Mutating a nanobody against HUB1

The nanobody in this study covered a patch of HUB1, a ubiquitin-like modifier from Sordariales, where a helix bearing methionines and lysines lies beside a strand and a loop. The patch offered nonpolar surface for packing, with positive charges nearby.

Target sequence: MIIVTVNDRLGTKAQIPALPSDTIKQFKVMVAMKIGREPHEILLKRQGERPFKDILTLSEYGISNGVQIDLEVDAGD

Starting nanobody: QVQLVESGGGLVQAGGSLRLSCAASGSISSNNFSGWYRQAPGKERELVAAINGGGGAHYADSVKGRFTISRDNAKNTVYLQMNSLKPEDTAVYYCNFIEFYLSGGTETPESYWGKGTPVTVSS

Residues are numbered sequentially along each chain, without an antibody numbering scheme. All structures and outcomes here were computed, and no affinity was measured.

In the starting model, binder F33 in CDR1 and A50 and H58 in CDR2 met the target helix around M33. CDR3 reached from target K34 across to I3, Q15 and P17, while the framework touched M1, L19 and S21. Salt bridges joined binder D61 to target K25 and binder E107 to target K34. Each step mutated the incumbent, meaning the best design so far, and was compared with it.

The first step was F33K, in CDR1, where the phenylalanine had rested against target M30, M33 and K34. Modelled with the target, the variant was seemingly a weaker binder. It could not be placed reliably, so its contacts were unknown. A lysine probably suited neither the nonpolar methionines nor the positive charge of K34.

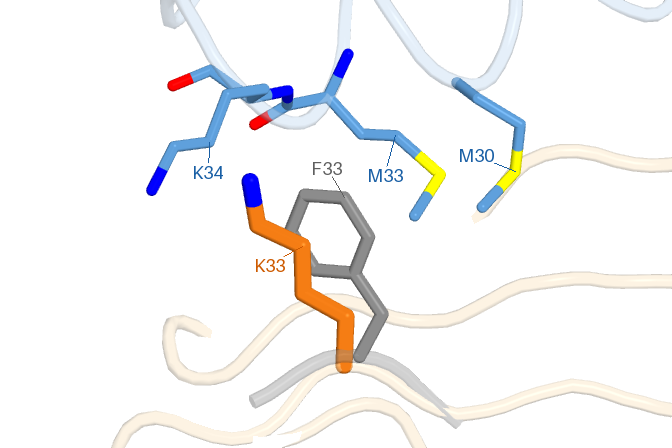
F33K laid onto the earlier design's pose near target M30, M33 and K34, with the old side chain gray, the new one orange and target residues blue. Here and below, any dashes link polar atoms that lie close in one sampled model; some don't hold up in repeat predictions, and the text doesn't count them.

Next, F33I was paired with F100P in CDR3, where F100 had touched target K34. The prediction was that HUB1 would find this a looser partner. Again no dependable pose emerged. Both mutations removed aromatic rings, and proline also restricts the backbone, but their effects could not be separated.

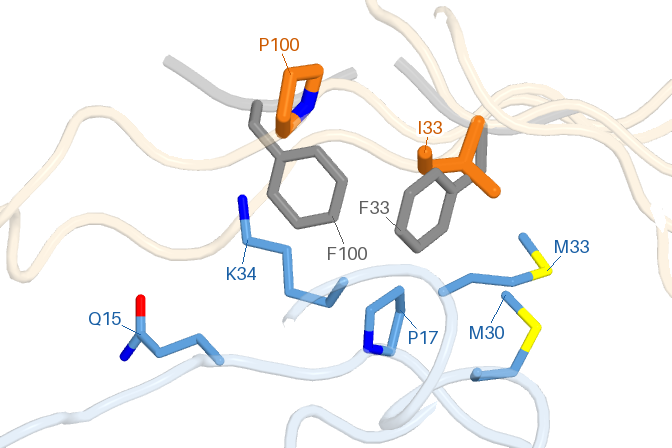
F33I and F100P laid onto the earlier design's pose, with target Q15, P17, M30, M33 and K34.

F33Y then added a hydroxyl to the same CDR1 ring, alongside T108P at a CDR3 threonine that had grazed target Q15. The binder was predicted to hold on more loosely than the incumbent. Its placement was uncertain, leaving no contacts to show whether the hydroxyl or a stiffened loop was responsible.

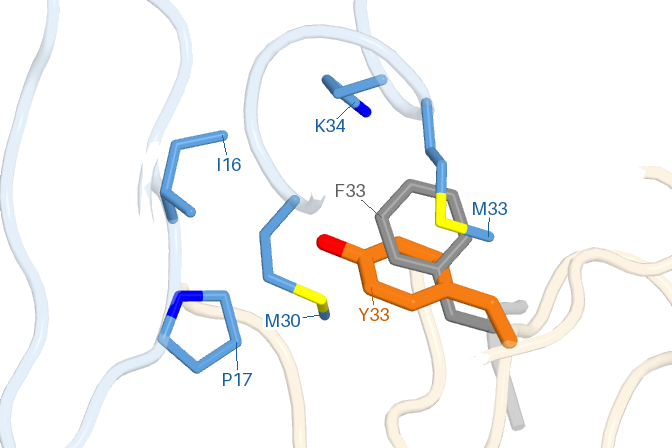
F33Y with target I16, P17, M30, M33 and K34.

T108A altered that lightly touching threonine alone. The modelled variant appeared to be a weaker binder, and it too lacked a trustworthy pose. So marginal a contact with Q15 hardly explained the loss, although the threonine may have helped shape CDR3.

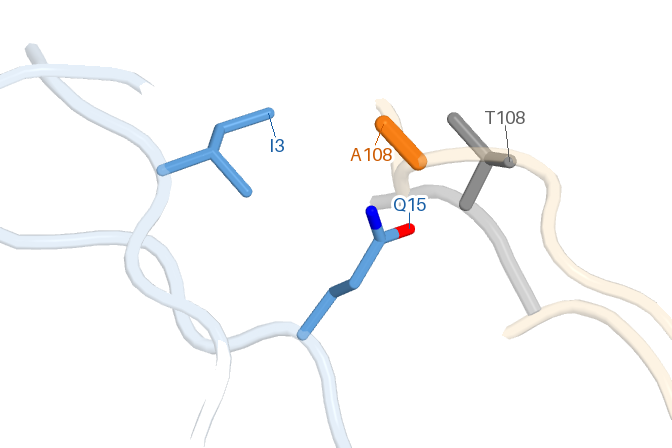
T108A laid onto the earlier design's pose beside target I3 and Q15.

G56I put a branched side chain into CDR2, at a glycine with no lasting target contact. HUB1 was expected to find this a tighter partner, and it became the incumbent. The isoleucine only brushed target M33. It may have extended the nonpolar surface or limited the loop's flexibility, but the contact alone explained little.

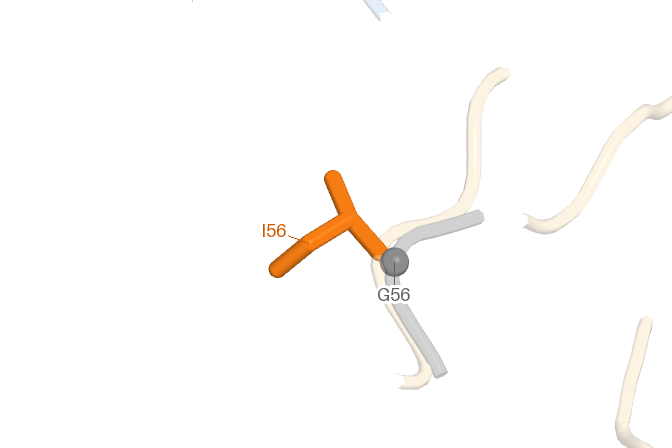
G56I, with no target residue close enough to be drawn.

F33Y returned with H58A, which shortened a CDR2 histidine lying against target V29, M33 and P39. The computed hold was looser than the incumbent's. Y33 kept M30 and M33 but lost K34, while A58 just skimmed V29 and M33. Lost packing at position 58 was a plausible cause, though neither mutation was isolated here.

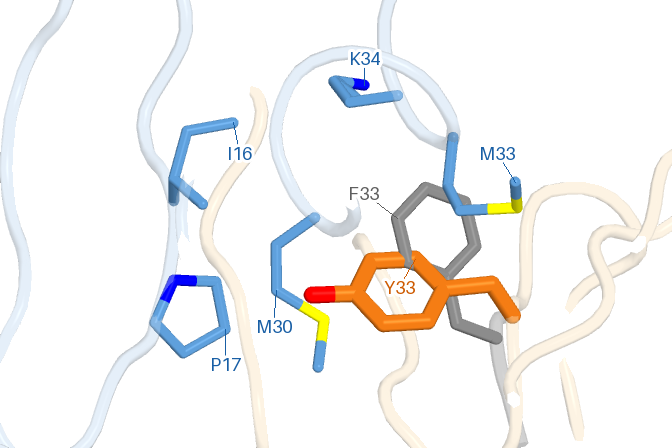
F33Y beside target I16, P17, M30, M33 and K34.

A57T changed a CDR2 alanine that had made no consistent contact with HUB1. In the model, this was seemingly a weaker binder. The threonine stayed off the target too, but binder H58 lost P39 and binder N52 gained a hydrogen bond to the M33 backbone. Any effect was probably indirect, through the loop's position.

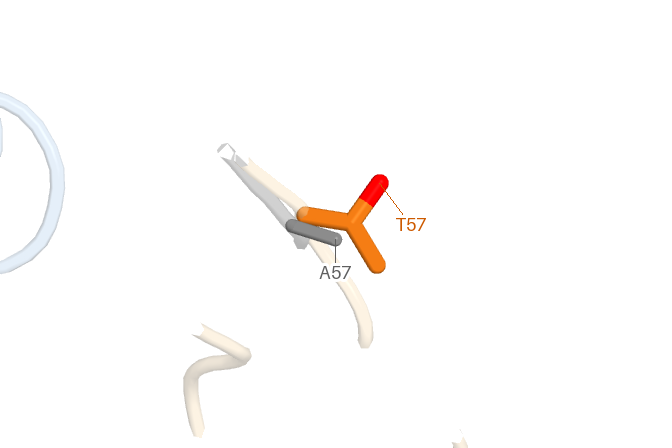
A57T, with no target residue within drawing distance.

T108S and P109I came together in CDR3, where the threonine had grazed target Q15 and the proline had lain against I3, Q15 and P17. HUB1 was predicted to find this an essentially unchanged partner, so the incumbent stayed. S108 made no regular contact, and I109 kept I3 and Q15 but lost P17. A new hydrogen bond from the binder's E107 backbone to Q15 may have compensated.

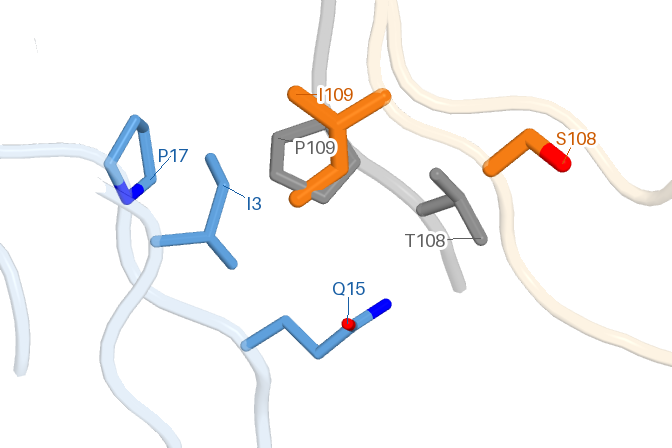
P109I and T108S with target I3, Q15 and P17.

I98V and F100W also changed CDR3. In the incumbent, I98 touched target P17, and F100 touched P17 and K34. The binder was predicted to hold on far more tightly, and both mutations were carried forward. V98 met P17 and M30, while W100 lay against M30 and K34 and formed a hydrogen bond to the Q15 backbone. Tryptophan offers a broad ring and an NH donor, which could let it link helix and strand, though the credit belonged to the pair.

The surrounding interface shifted as well. Binder L47 gained a backbone hydrogen bond to Q26, N52 met M33 and S111 met P17, while F33 lost K34, Y37 lost L19 and H58 lost P39.

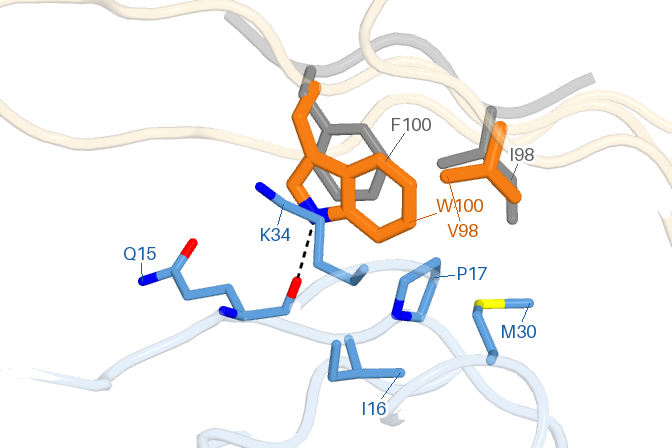
F100W and I98V among target Q15, I16, P17, M30 and K34.

N52W enlarged the CDR2 asparagine that now touched target M33. The modelled variant looked like a stronger binder and became the incumbent. W52 contacted both M33 and K34. Its flat ring probably covered the methionine and the hydrocarbon stem of the lysine better than a small amide could.

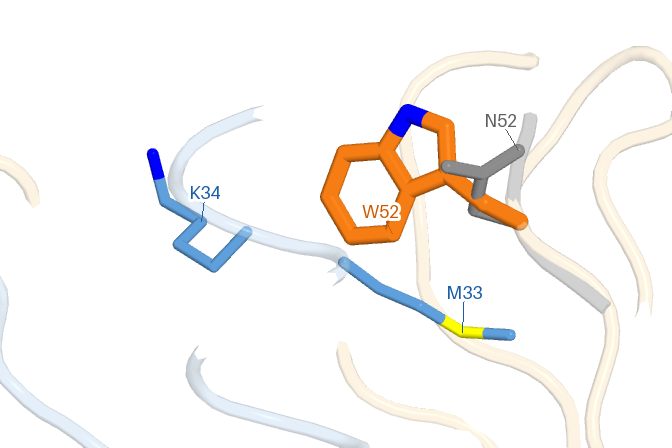
N52W with target M33 and K34.

A57T was tried in this new setting, where the alanine brushed target M33. HUB1 was expected to find the variant much the same partner, and it was not kept. Threonine made an equally faint contact. Its earlier cost apparently depended on the surrounding design.

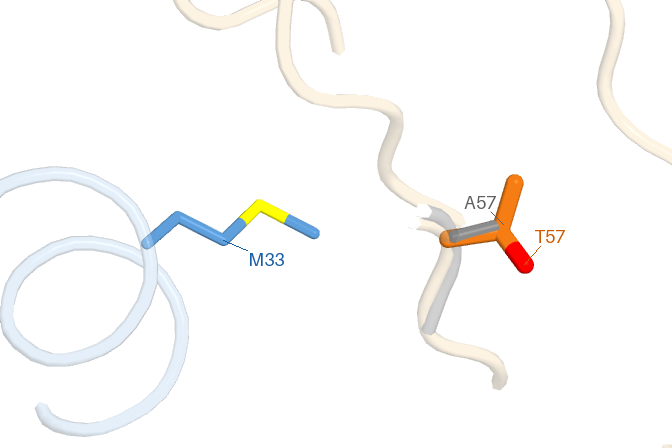
A57T near target M33.

The following step combined H58A with W100F. The histidine had touched target V29, while the tryptophan had met M30 and K34 and bonded to the Q15 backbone. The predicted hold was far looser than the incumbent's. A58 still reached V29 and also M33, but F100 merely rested against Q15, without the hydrogen bond or the helix contacts. Among other shifts, binder V98 lost M30 and L47 lost V29. This suggested that W100 was an anchor, although H58A may have shared the blame.

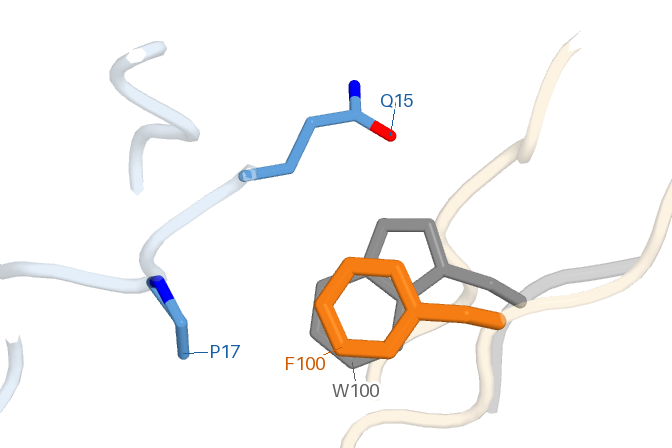
W100F, with the old binder laid onto the new pose, near target Q15 and P17.

E107Y and S111W brought aromatic rings into CDR3, replacing the glutamate paired with target K34 and the serine touching P17. The modelled variant was seemingly a far weaker binder. Yet Y107 met T12, A14 and K34 and made backbone hydrogen bonds with K13 and Q15, while W111 spread over M1, P17, A18 and L19. The salt bridge was gone, binder P109 lost I3, and W113 lost L19. The added contacts perhaps could not repay the lost charge pairing and a displaced loop.

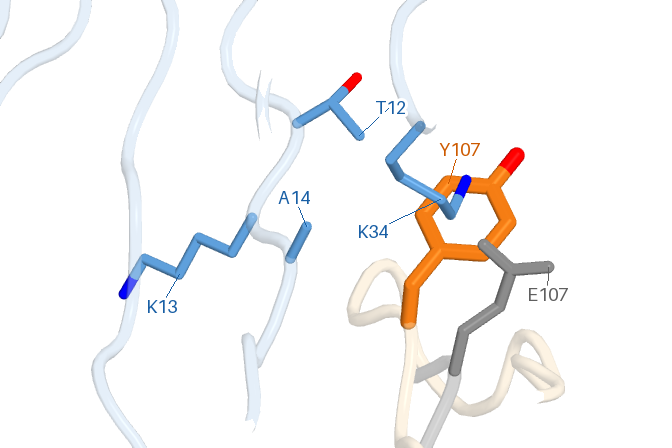
E107Y with target T12, K13, A14 and K34.

W52G removed the CDR2 side chain covering target M33 and K34. HUB1 was predicted to find this a looser partner. Glycine made only glancing contact with M33, supporting the idea that the ring supplied useful packing.

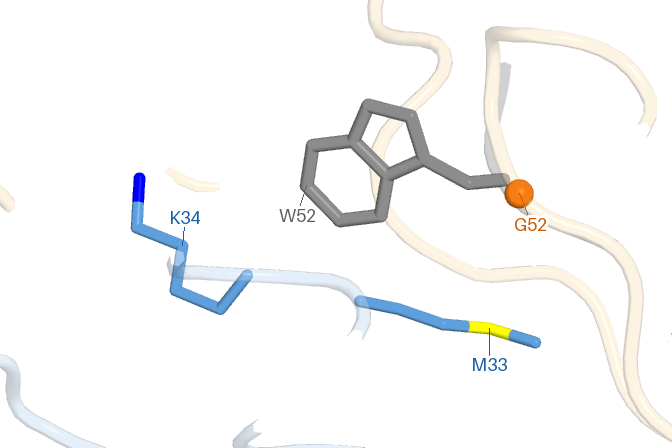
W52G beside target M33 and K34.

W52N restored the original asparagine in place of that ring, together with A57T at the alanine brushing M33. The binder was expected to hold on more loosely than the incumbent. N52 touched M33 and formed a hydrogen bond to its backbone but missed K34, T57 still only grazed M33, and binder W113 lost L19. Since A57T alone had changed little in this incumbent, losing the tryptophan was the likelier cause.

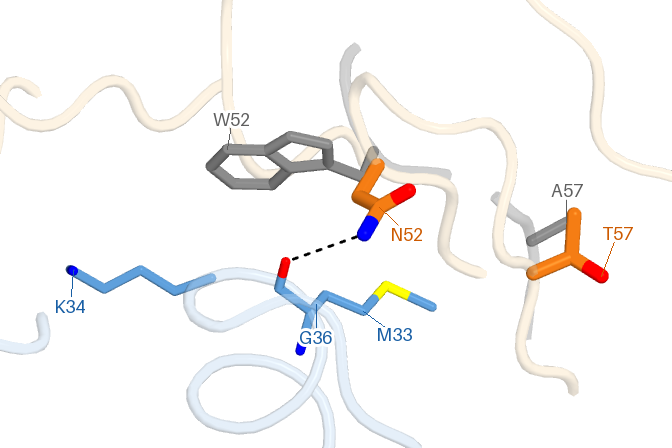
W52N and A57T with target M33, K34 and G36.

W52Q put a longer amide in place of the ring on M33 and K34. This variant also modelled as a weaker binder. Q52 reached only M33. Farther away, binder W100 gained I16 and T106 gained K13 and Q15, while P109 lost I3 and W113 lost L19. Like glycine and asparagine, glutamine seemed unable to replace a broad surface spanning both helix residues.

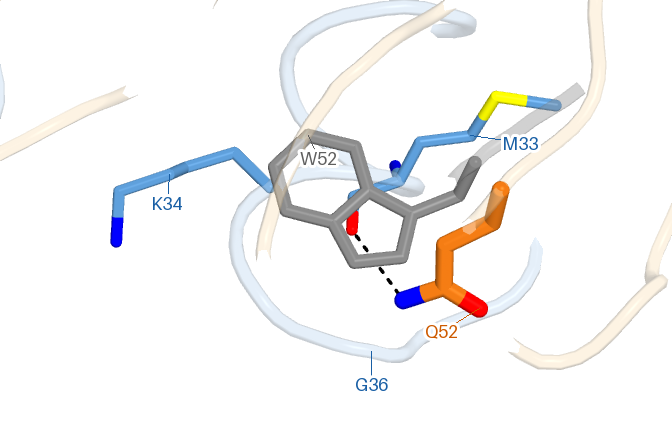
W52Q near target M33, K34 and G36.

F33Y was then made alone, at a phenylalanine now touching target M30 and M33. The computed result was an essentially unchanged partner for HUB1, and the incumbent stayed. Tyrosine retained both contacts, so the hydroxyl appeared tolerable here. That cast suspicion on its earlier companions, T108P and H58A, though those were tested in different backgrounds.

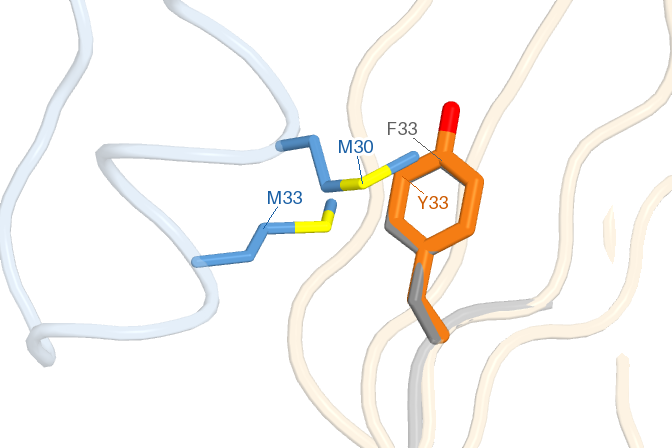
F33Y with target M30 and M33.

S34T added a methyl group to a CDR1 serine with no persistent target contact. The binder was predicted to hold on about as tightly as the incumbent, and the mutation was not kept. T34 also stayed clear of HUB1, and the loss of binder E44's contact with S21 had little apparent consequence.

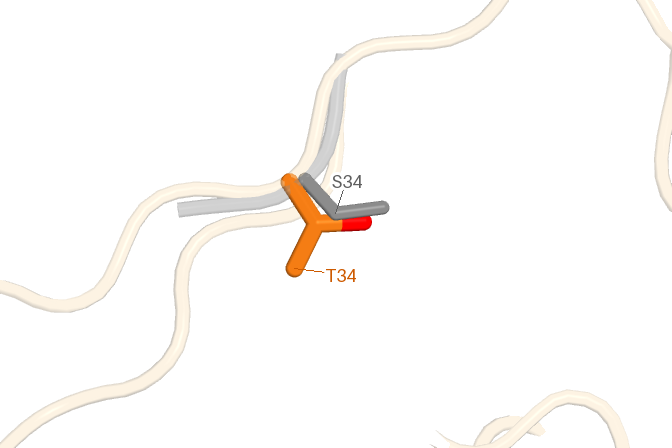
S34T, with no target residue near enough to be shown.

The best design overall carried N52W, G56I, I98V and F100W. It was predicted to bind far better than the starting nanobody, and its interface was modelled with confidence.

Final nanobody: QVQLVESGGGLVQAGGSLRLSCAASGSISSNNFSGWYRQAPGKERELVAAIWGGGIAHYADSVKGRFTISRDNAKNTVYLQMNSLKPEDTAVYYCNFVEWYLSGGTETPESYWGKGTPVTVSS

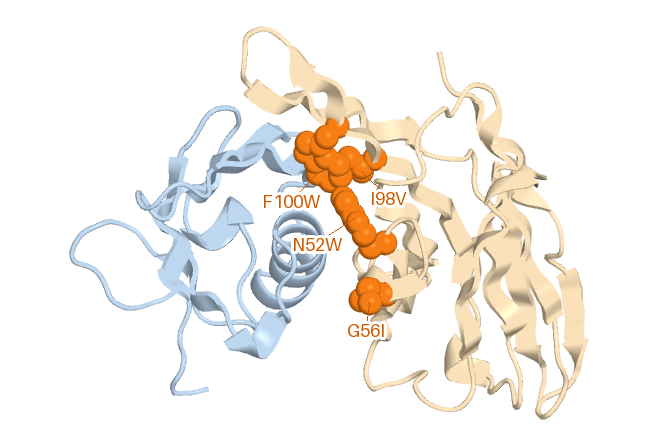
The final complex, with the target pale blue, the binder pale orange and side chains that differ from the start as orange spheres.

The predictions favored aromatic cover for the target's M30, M33 and K34. That meant phenylalanine or tyrosine at binder position 33, tryptophan at 52, and tryptophan at 100, where it also bonded to the Q15 backbone and was accompanied by V98 against P17 and M30. Isoleucine was preferred to glycine at 56, for uncertain reasons. The favored design also kept H58 against V29, P109 on the strand, and the acidic D61 and E107 opposite K25 and K34, although none of these was mutated alone.

The predictions argued against lysine at binder position 33, glycine or amides at 52, and alanine at 108, and found no gain from threonine at 34 or 57. They also disfavored proline at 100 or 108, trimming 58 and 100 together, and placing bulky rings at both 107 and 111, though these came only in paired mutations. Added bulk fared best against the nonpolar parts of the helix, and more contacts did not by themselves mean tighter predicted binding.